# Nanobody variants against a SnoaL-like domain

The target was a SnoaL-like domain-containing protein from Erythrobacteraceae.

Target sequence: MSTSNDPRDELAIRNLIARMAQTADRGTVDDYAPMLAPDARWIMPTGDPAVGPDAILDGVRARRAAGTAGPGSGTRHMITTTTVDVQGDSANALSYWLYLSTGTDPKILMTGVYTDTFRRDPAGWVFVQRISALE

Starting nanobody, numbered sequentially along the chain: QVQLQESGGGLVQAGGSLRLSCKASGITVSKSHVTWYRQAPGKERELVALIFFLGVTLTVDSVKGRFTISRDNVQNTVYLEMNNLKPEDTAVYYCNALSLRKEKVYWGQGTQVTVSS

Modelled complex:
Amino acid sequence: MSTSNDPRDELAIRNLIARMAQTADRGTVDDYAPMLAPDARWIMPTGDPAVGPDAILDGVRARRAAGTAGPGSGTRHMITTTTVDVQGDSANALSYWLYLSTGTDPKILMTGVYTDTFRRDPAGWVFVQRISALE
Amino acid sequence: QVQLQESGGGLVQAGGSLRLSCKASGITVSKSHVTWYRQAPGKERELVALIFFLGVTLTVDSVKGRFTISRDNVQNTVYLEMNNLKPEDTAVYYCNALSLRKEKVYWGQGTQVTVSS
Repeated sequence: MSTSNDPRDELAIRNLIARMAQTADRGTVDDYAPMLAPDARWIMPTGDPAVGPDAILDGVRARRAAGTAGPGSGTRHMITTTTVDVQGDSANALSYWLYLSTGTDPKILMTGVYTDTFRRDPAGWVFVQRISALE
Repeated sequence: QVQLQESGGGLVQAGGSLRLSCKASGITVSKSHVTWYRQAPGKERELVALIFFLGVTLTVDSVKGRFTISRDNVQNTVYLEMNNLKPEDTAVYYCNALSLRKEKVYWGQGTQVTVSS
């Protein structure tokens, strides 16, 4: 039975955090949907929160249209130092991230922190909230 | 209402220089990521250079060392300085801006650059 101490929960959440970053870099917009709770919120360093999967995906589409993210953009999200705390059917994580250009002359473009919350749904863990801050 | 107005294009001989301008209204360039794209006839639009809101810049390898993107926050304008121009740089050049607040992208109408041999 799943408990707050089940190491499989932490591994699943760590993989979900990694998968979100890889989806941003190389996945389709539709690949985001199974990872998001119906009430998911994504809070950017500036502007209003994106509330619900539709608003979150609209933001993904805008960043891809601008050329700042996604396949062919020459950019990459690197999740680095991460902690995960599982409490029953809920979890929290704090991740440092680097956003960098790829290719022959890579640059660190931005750095920051994700503060993430998760819920266990019947099909598995999903993102409930991501707070993205520049640091 | 957001508007991006490109200017500074024209006809230039190979080896010459041009500076393109992307003047913004209704959006603040220092709170945006601003990108220059180009599209040659019969080709897909391609990214050329971009400037992030914090000021970091990227240029693609094909124009690295020849093109420089910059901005003037007082004039609310982003520039593309193009040196040592080649016939293959001939294209319509567009700017776009991603507003970080709205997470919405806006495009200019484009300016023609023609490089003769």

All structures and binding outcomes here were predicted from models of the interface, and none was measured.

## CDR2 and CDR3 at the strands and helix

The first edit was L58H, in CDR2, where the binder's Leu58 packed against the target's strand residues Ser101 and Leu109. Against the baseline, the starting design, the variant lost on predicted affinity. No reliable pose emerged, but a polar ring may have suited target Leu109 less than leucine did.

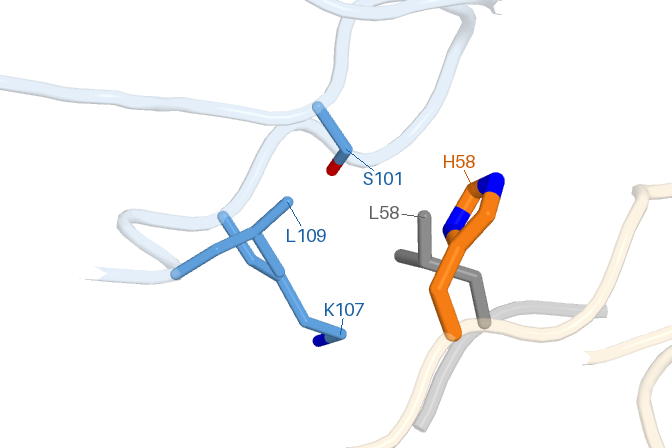
L58H near target Ser101, Lys107 and Leu109, with the old side chain in gray, the new one in orange and the target's residues in blue. Throughout, dashed lines are the polar contacts of just the one model drawn; the text follows the consensus of the predictions, so the two can differ.

L58I replaced the same leucine with its isomer. This variant showed poorer predicted binding, and its placement was also uncertain. Isoleucine is similarly hydrophobic but branches nearer the backbone, so shape apparently mattered here.

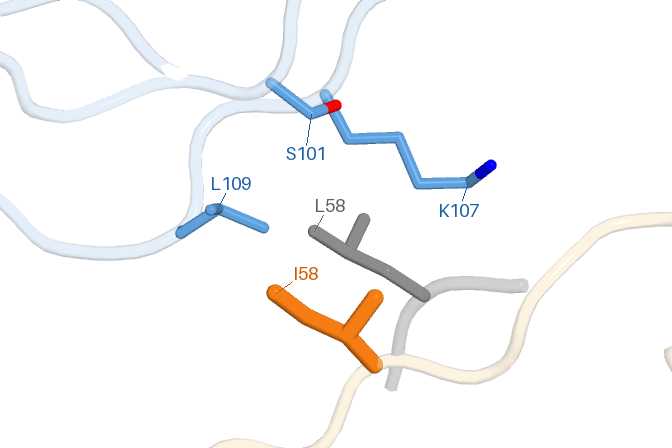
L58I near target Ser101, Lys107 and Leu109.

F52Y added a hydroxyl to CDR2's Phe52, which lay against target Thr68, Tyr99 and Leu109. The variant was predicted to bind less strongly. It could not be docked with confidence; perhaps the hydroxyl lacked room or a hydrogen-bond partner.

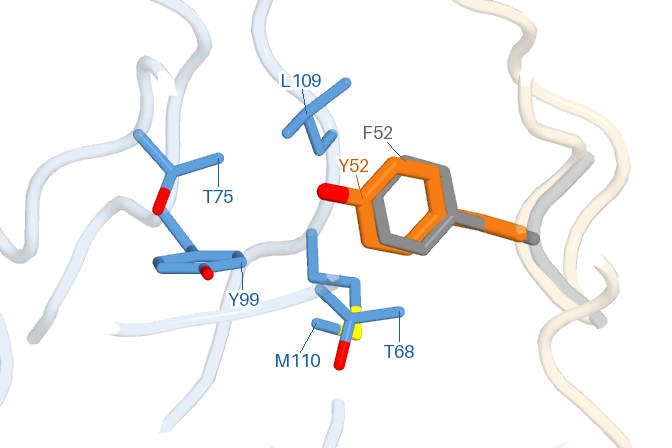
F52Y with target Thr68, Thr75, Tyr99, Leu109 and Met110.

L98I changed CDR3's Leu98, which rested on Ala62, Arg63 and Ala66 of a target helix. After this edit, the binder was expected to hold the target more loosely than the baseline did. The pose was unresolved, though the earlier branch point may have fitted the helix less well.

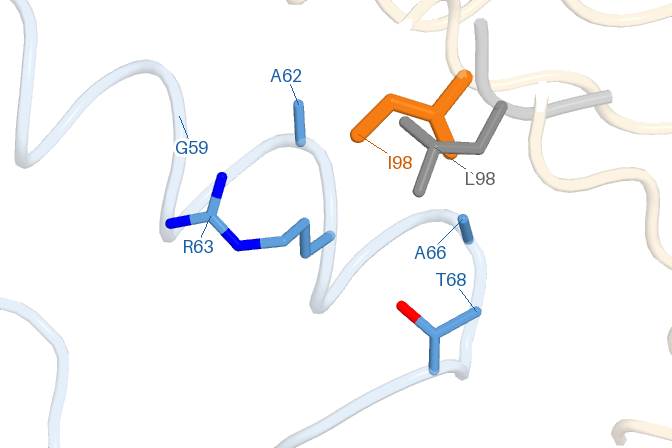
L98I with target Gly59, Ala62, Arg63, Ala66 and Thr68.

L54I made the same swap in CDR2, where Leu54 only grazed target Met110 and Leu134. Against the baseline, the variant won on predicted affinity. Ile54 packed against Met110, and the binder's Val105 gained contact with target Ala65. The different branching seemed to seat the hydrophobic side chain better, and L54I joined the baseline.

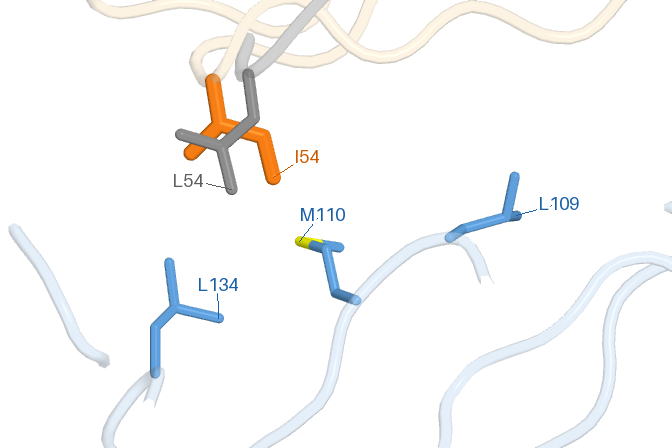
L54I beside target Leu109, Met110 and Leu134.

## CDR3 and the flank of CDR2

R101H altered CDR3's Arg101, which lay on the target's loop residue Gly47 and shared a backbone-to-backbone hydrogen bond with Asp48. The variant showed poorer modelled binding. His101 only brushed target Thr46, Gly47 and Asp48. Shorter and mostly uncharged, histidine was probably a weaker match for this acidic loop.

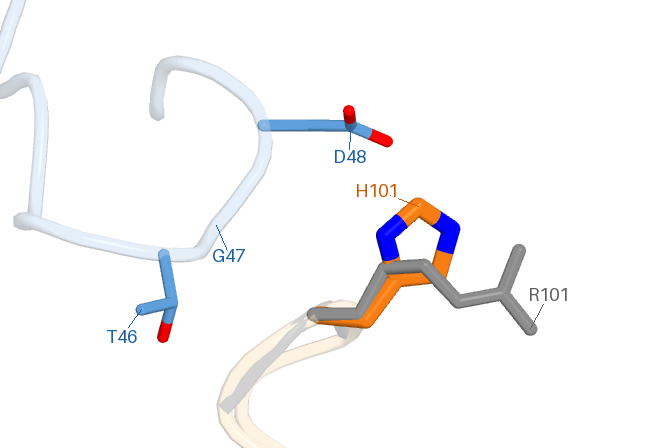
R101H beside target Thr46, Gly47 and Asp48.

N96W put tryptophan in place of CDR3's Asn96, which hydrogen-bonded to the backbone of target Ala65. The variant was predicted to bind far less strongly. No dependable pose was found, and the double ring may simply have been too bulky beside the helix.

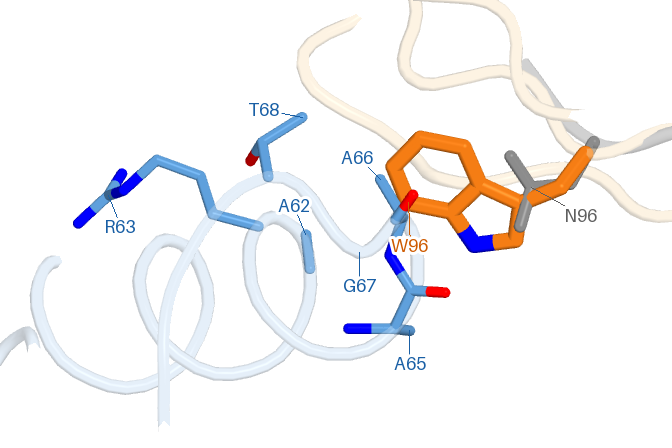
N96W laid onto the earlier design's pose, with target Ala62, Arg63, Ala65, Ala66, Gly67 and Thr68.

L58H was then tried on the baseline carrying Ile54, in which Leu58 made only light contact with target Ser101 and Leu109. Afterwards, the modelled binder held on more loosely than the baseline did. His58 packed against Ser101 but not Leu109, suggesting that the new contact did not make up for leucine's hydrophobic surface.

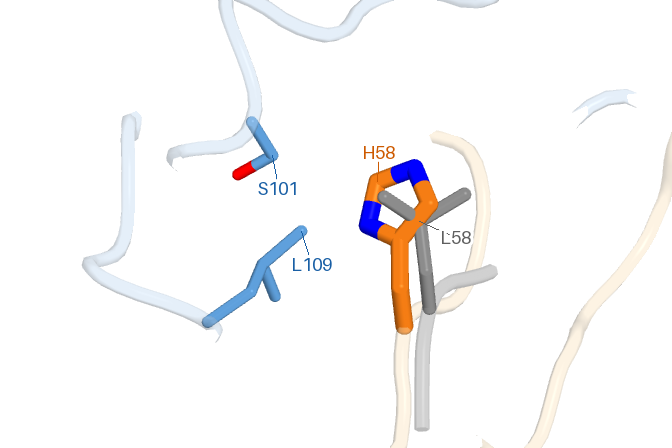
L58H beside target Ser101 and Leu109.

## CDR1 and CDR3 around the end of the helix

H33Q replaced CDR1's His33, which leaned on the target's loop residue Thr68. Against the baseline, the variant lost heavily on predicted affinity. Its position on the target was uncertain, but flexible glutamine may have been a poor substitute for a flat, rigid ring.

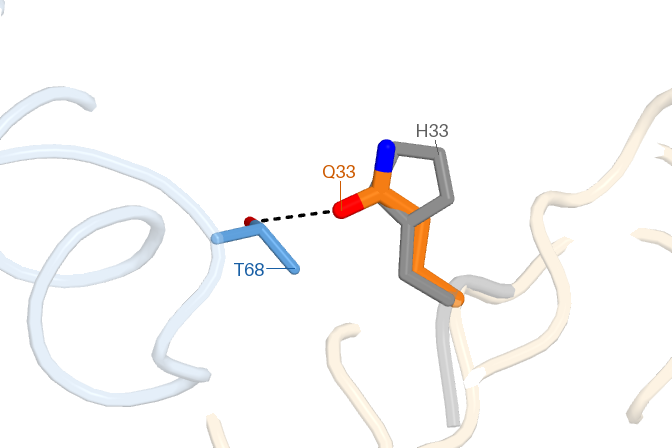
H33Q beside target Thr68.

N96L returned to the binder's Asn96 and its hydrogen bond to the backbone of target Ala65. The variant showed far better predicted binding. Leu96 gave up that bond and packed against target Ala65 and Ala66. Covering their methyl groups with a nonpolar side chain of about asparagine's size was probably worth more than the polar contact. The baseline now carried L54I/N96L.

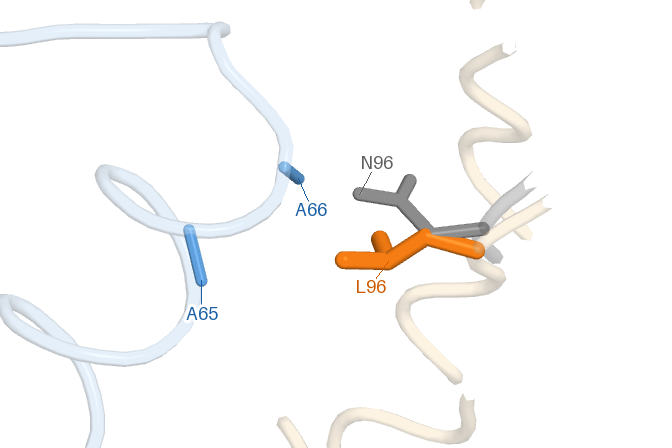
N96L beside target Ala65 and Ala66.

T35S removed a methyl group from CDR1's Thr35, which both packed against target Ala66 and hydrogen-bonded to its backbone. The variant was expected to bind less strongly. Ser35 kept the hydrogen bond but lost the packing, so the methyl group appeared to contribute.

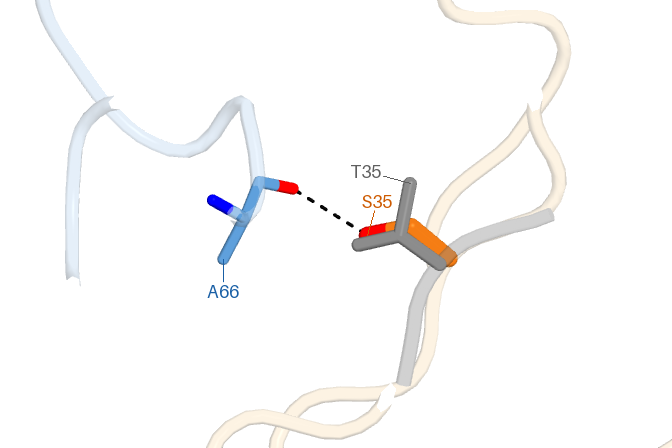
T35S beside target Ala66.

## The CDR2 patch and CDR3 contacts

I54R introduced a charge where the binder's Ile54 sat against target Met110. After the edit, the binder's predicted grip was looser than the baseline's. Arg54 packed against target Leu134 instead. Both neighbours were nonpolar, and the move away from Met110 may have cost more than the new contact returned.

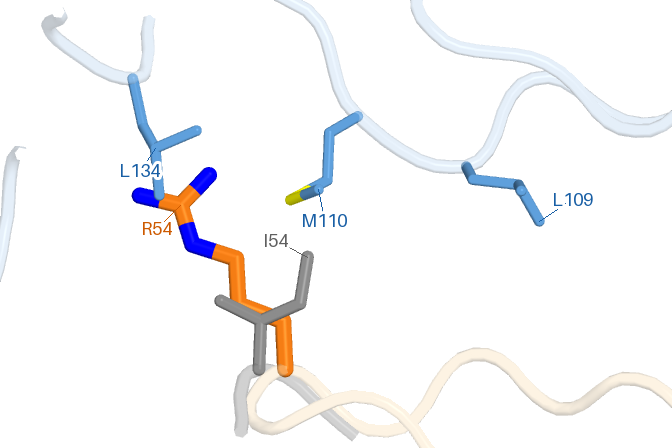
I54R beside target Leu109, Met110 and Leu134.

V56W enlarged CDR2's Val56, which packed against target Leu109. Against the baseline, the variant lost by a wide margin on computed affinity. Despite its size, Trp56 hardly reached Leu109, and the salt bridge between binder Arg101 and target Asp48 disappeared. The large ring may have shifted the way the whole binder sat.

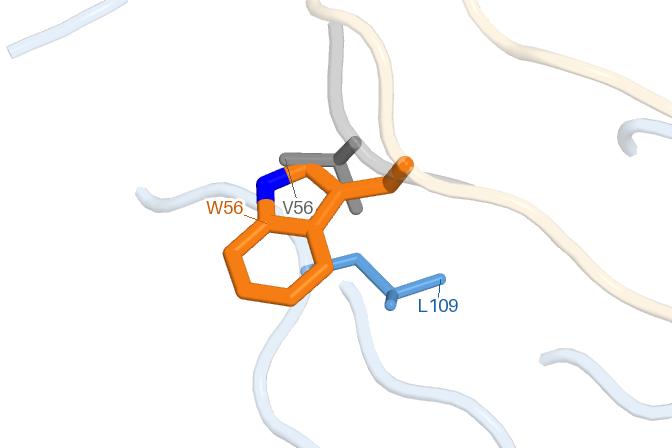
V56W beside target Leu109.

R101I changed the binder's Arg101, which in this baseline made both that salt bridge and a backbone hydrogen bond with target Asp48. The variant showed far poorer predicted binding. Ile101 made no lasting contact with the target. Together with the histidine result, this suggested that the loop favored a long, positively charged partner.

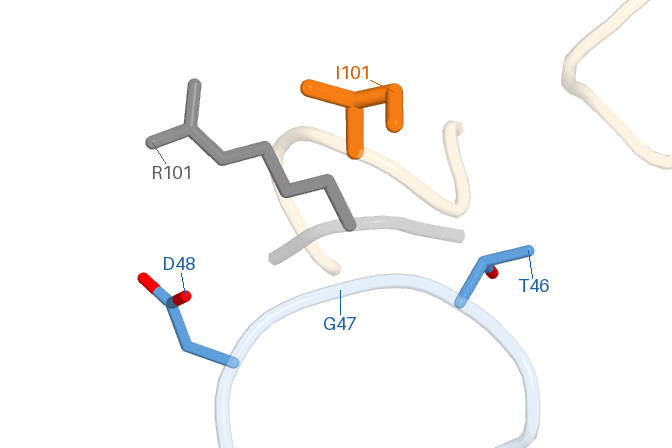
R101I with target Thr46, Gly47 and Asp48.

F53L took the ring from CDR2's Phe53, which packed against target Thr46 and Leu134. The variant was predicted to bind much less strongly. Leu53 only skimmed Thr46 and lost Leu134, so spanning the two seemed to require the larger aromatic side chain.

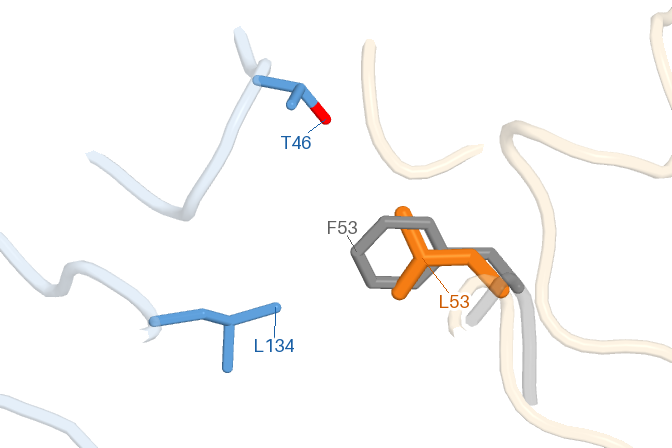
F53L with target Thr46 and Leu134.

L96Y placed tyrosine where the binder's Leu96 covered target Ala65 and Ala66. After L96Y, the binder was expected to hold on far more loosely than the baseline did. As with tryptophan, the model settled on no trustworthy pose. The site apparently accommodated leucine but not a large aromatic ring.

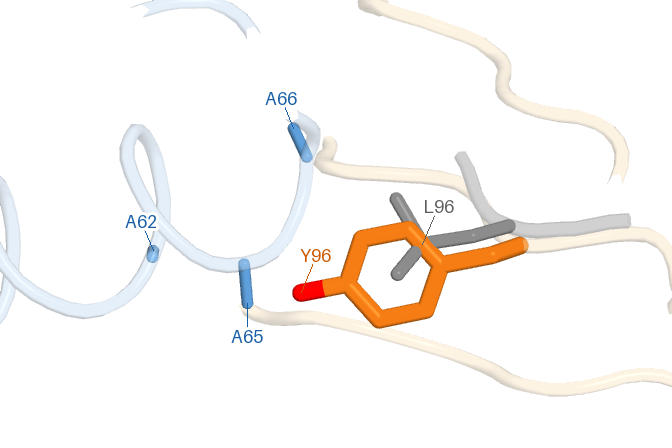
L96Y with target Ala62, Ala65 and Ala66.

T57W enlarged CDR2's Thr57, which had only a marginal contact with target Leu109. Against the baseline, the variant roughly tied on predicted affinity. Trp57 formed no stable contact with the target, so it probably lay clear of the interface. The baseline kept threonine.

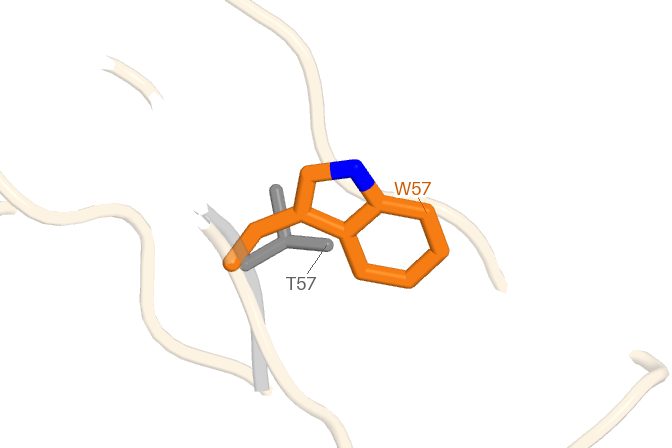
T57W, with no target residue close enough to be drawn.

## The interface as a whole

The best design was L54I/N96L. It had a confidently modelled interface and far better predicted binding than the starting nanobody, with N96L giving the larger gain.

Final sequence: QVQLQESGGGLVQAGGSLRLSCKASGITVSKSHVTWYRQAPGKERELVALIFFIGVTLTVDSVKGRFTISRDNVQNTVYLEMNNLKPEDTAVYYCLALSLRKEKVYWGQGTQVTVSS

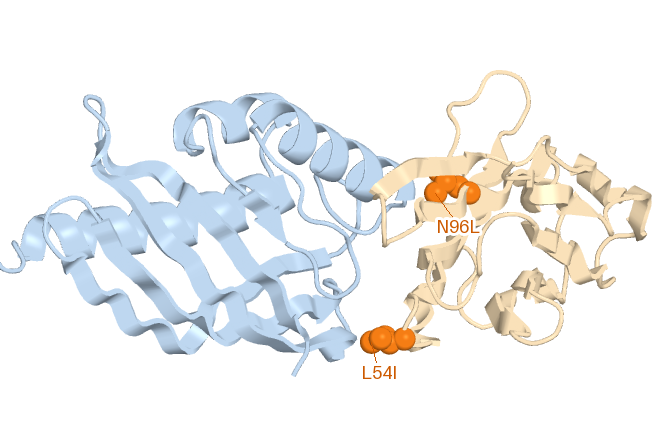
The final complex, with the target in pale blue, the binder in pale orange and the side chains that differ from the start as orange spheres.

Along the target's helix, the predictions favored medium-sized nonpolar side chains, with binder Leu96 over Ala65 and Ala66 and binder Leu98 over Ala62, Arg63 and Ala66. The binder's Thr35 supplied both a hydroxyl and a methyl group to target Ala66, and its His33 supplied a ring to target Thr68.

On the strand residues Tyr99, Leu109, Met110 and Leu134, the models favored a closely fitted hydrophobic CDR2: phenylalanine at binder positions 52 and 53, isoleucine at 54, valine at 56 and leucine at 58. Target Asp48 was best served by binder Arg101. A second salt bridge, from binder Glu103 to target Arg63, was present but untested.

The predictions argued against large aromatics at binder positions 56 and 96, added polarity or charge at 52, 54 and 58, and smaller side chains at 35, 53 and 101. Extra bulk at 57 gained nothing. Even leucine and isoleucine were not interchangeable, since the models preferred isoleucine at 54 but leucine at 58 and 98.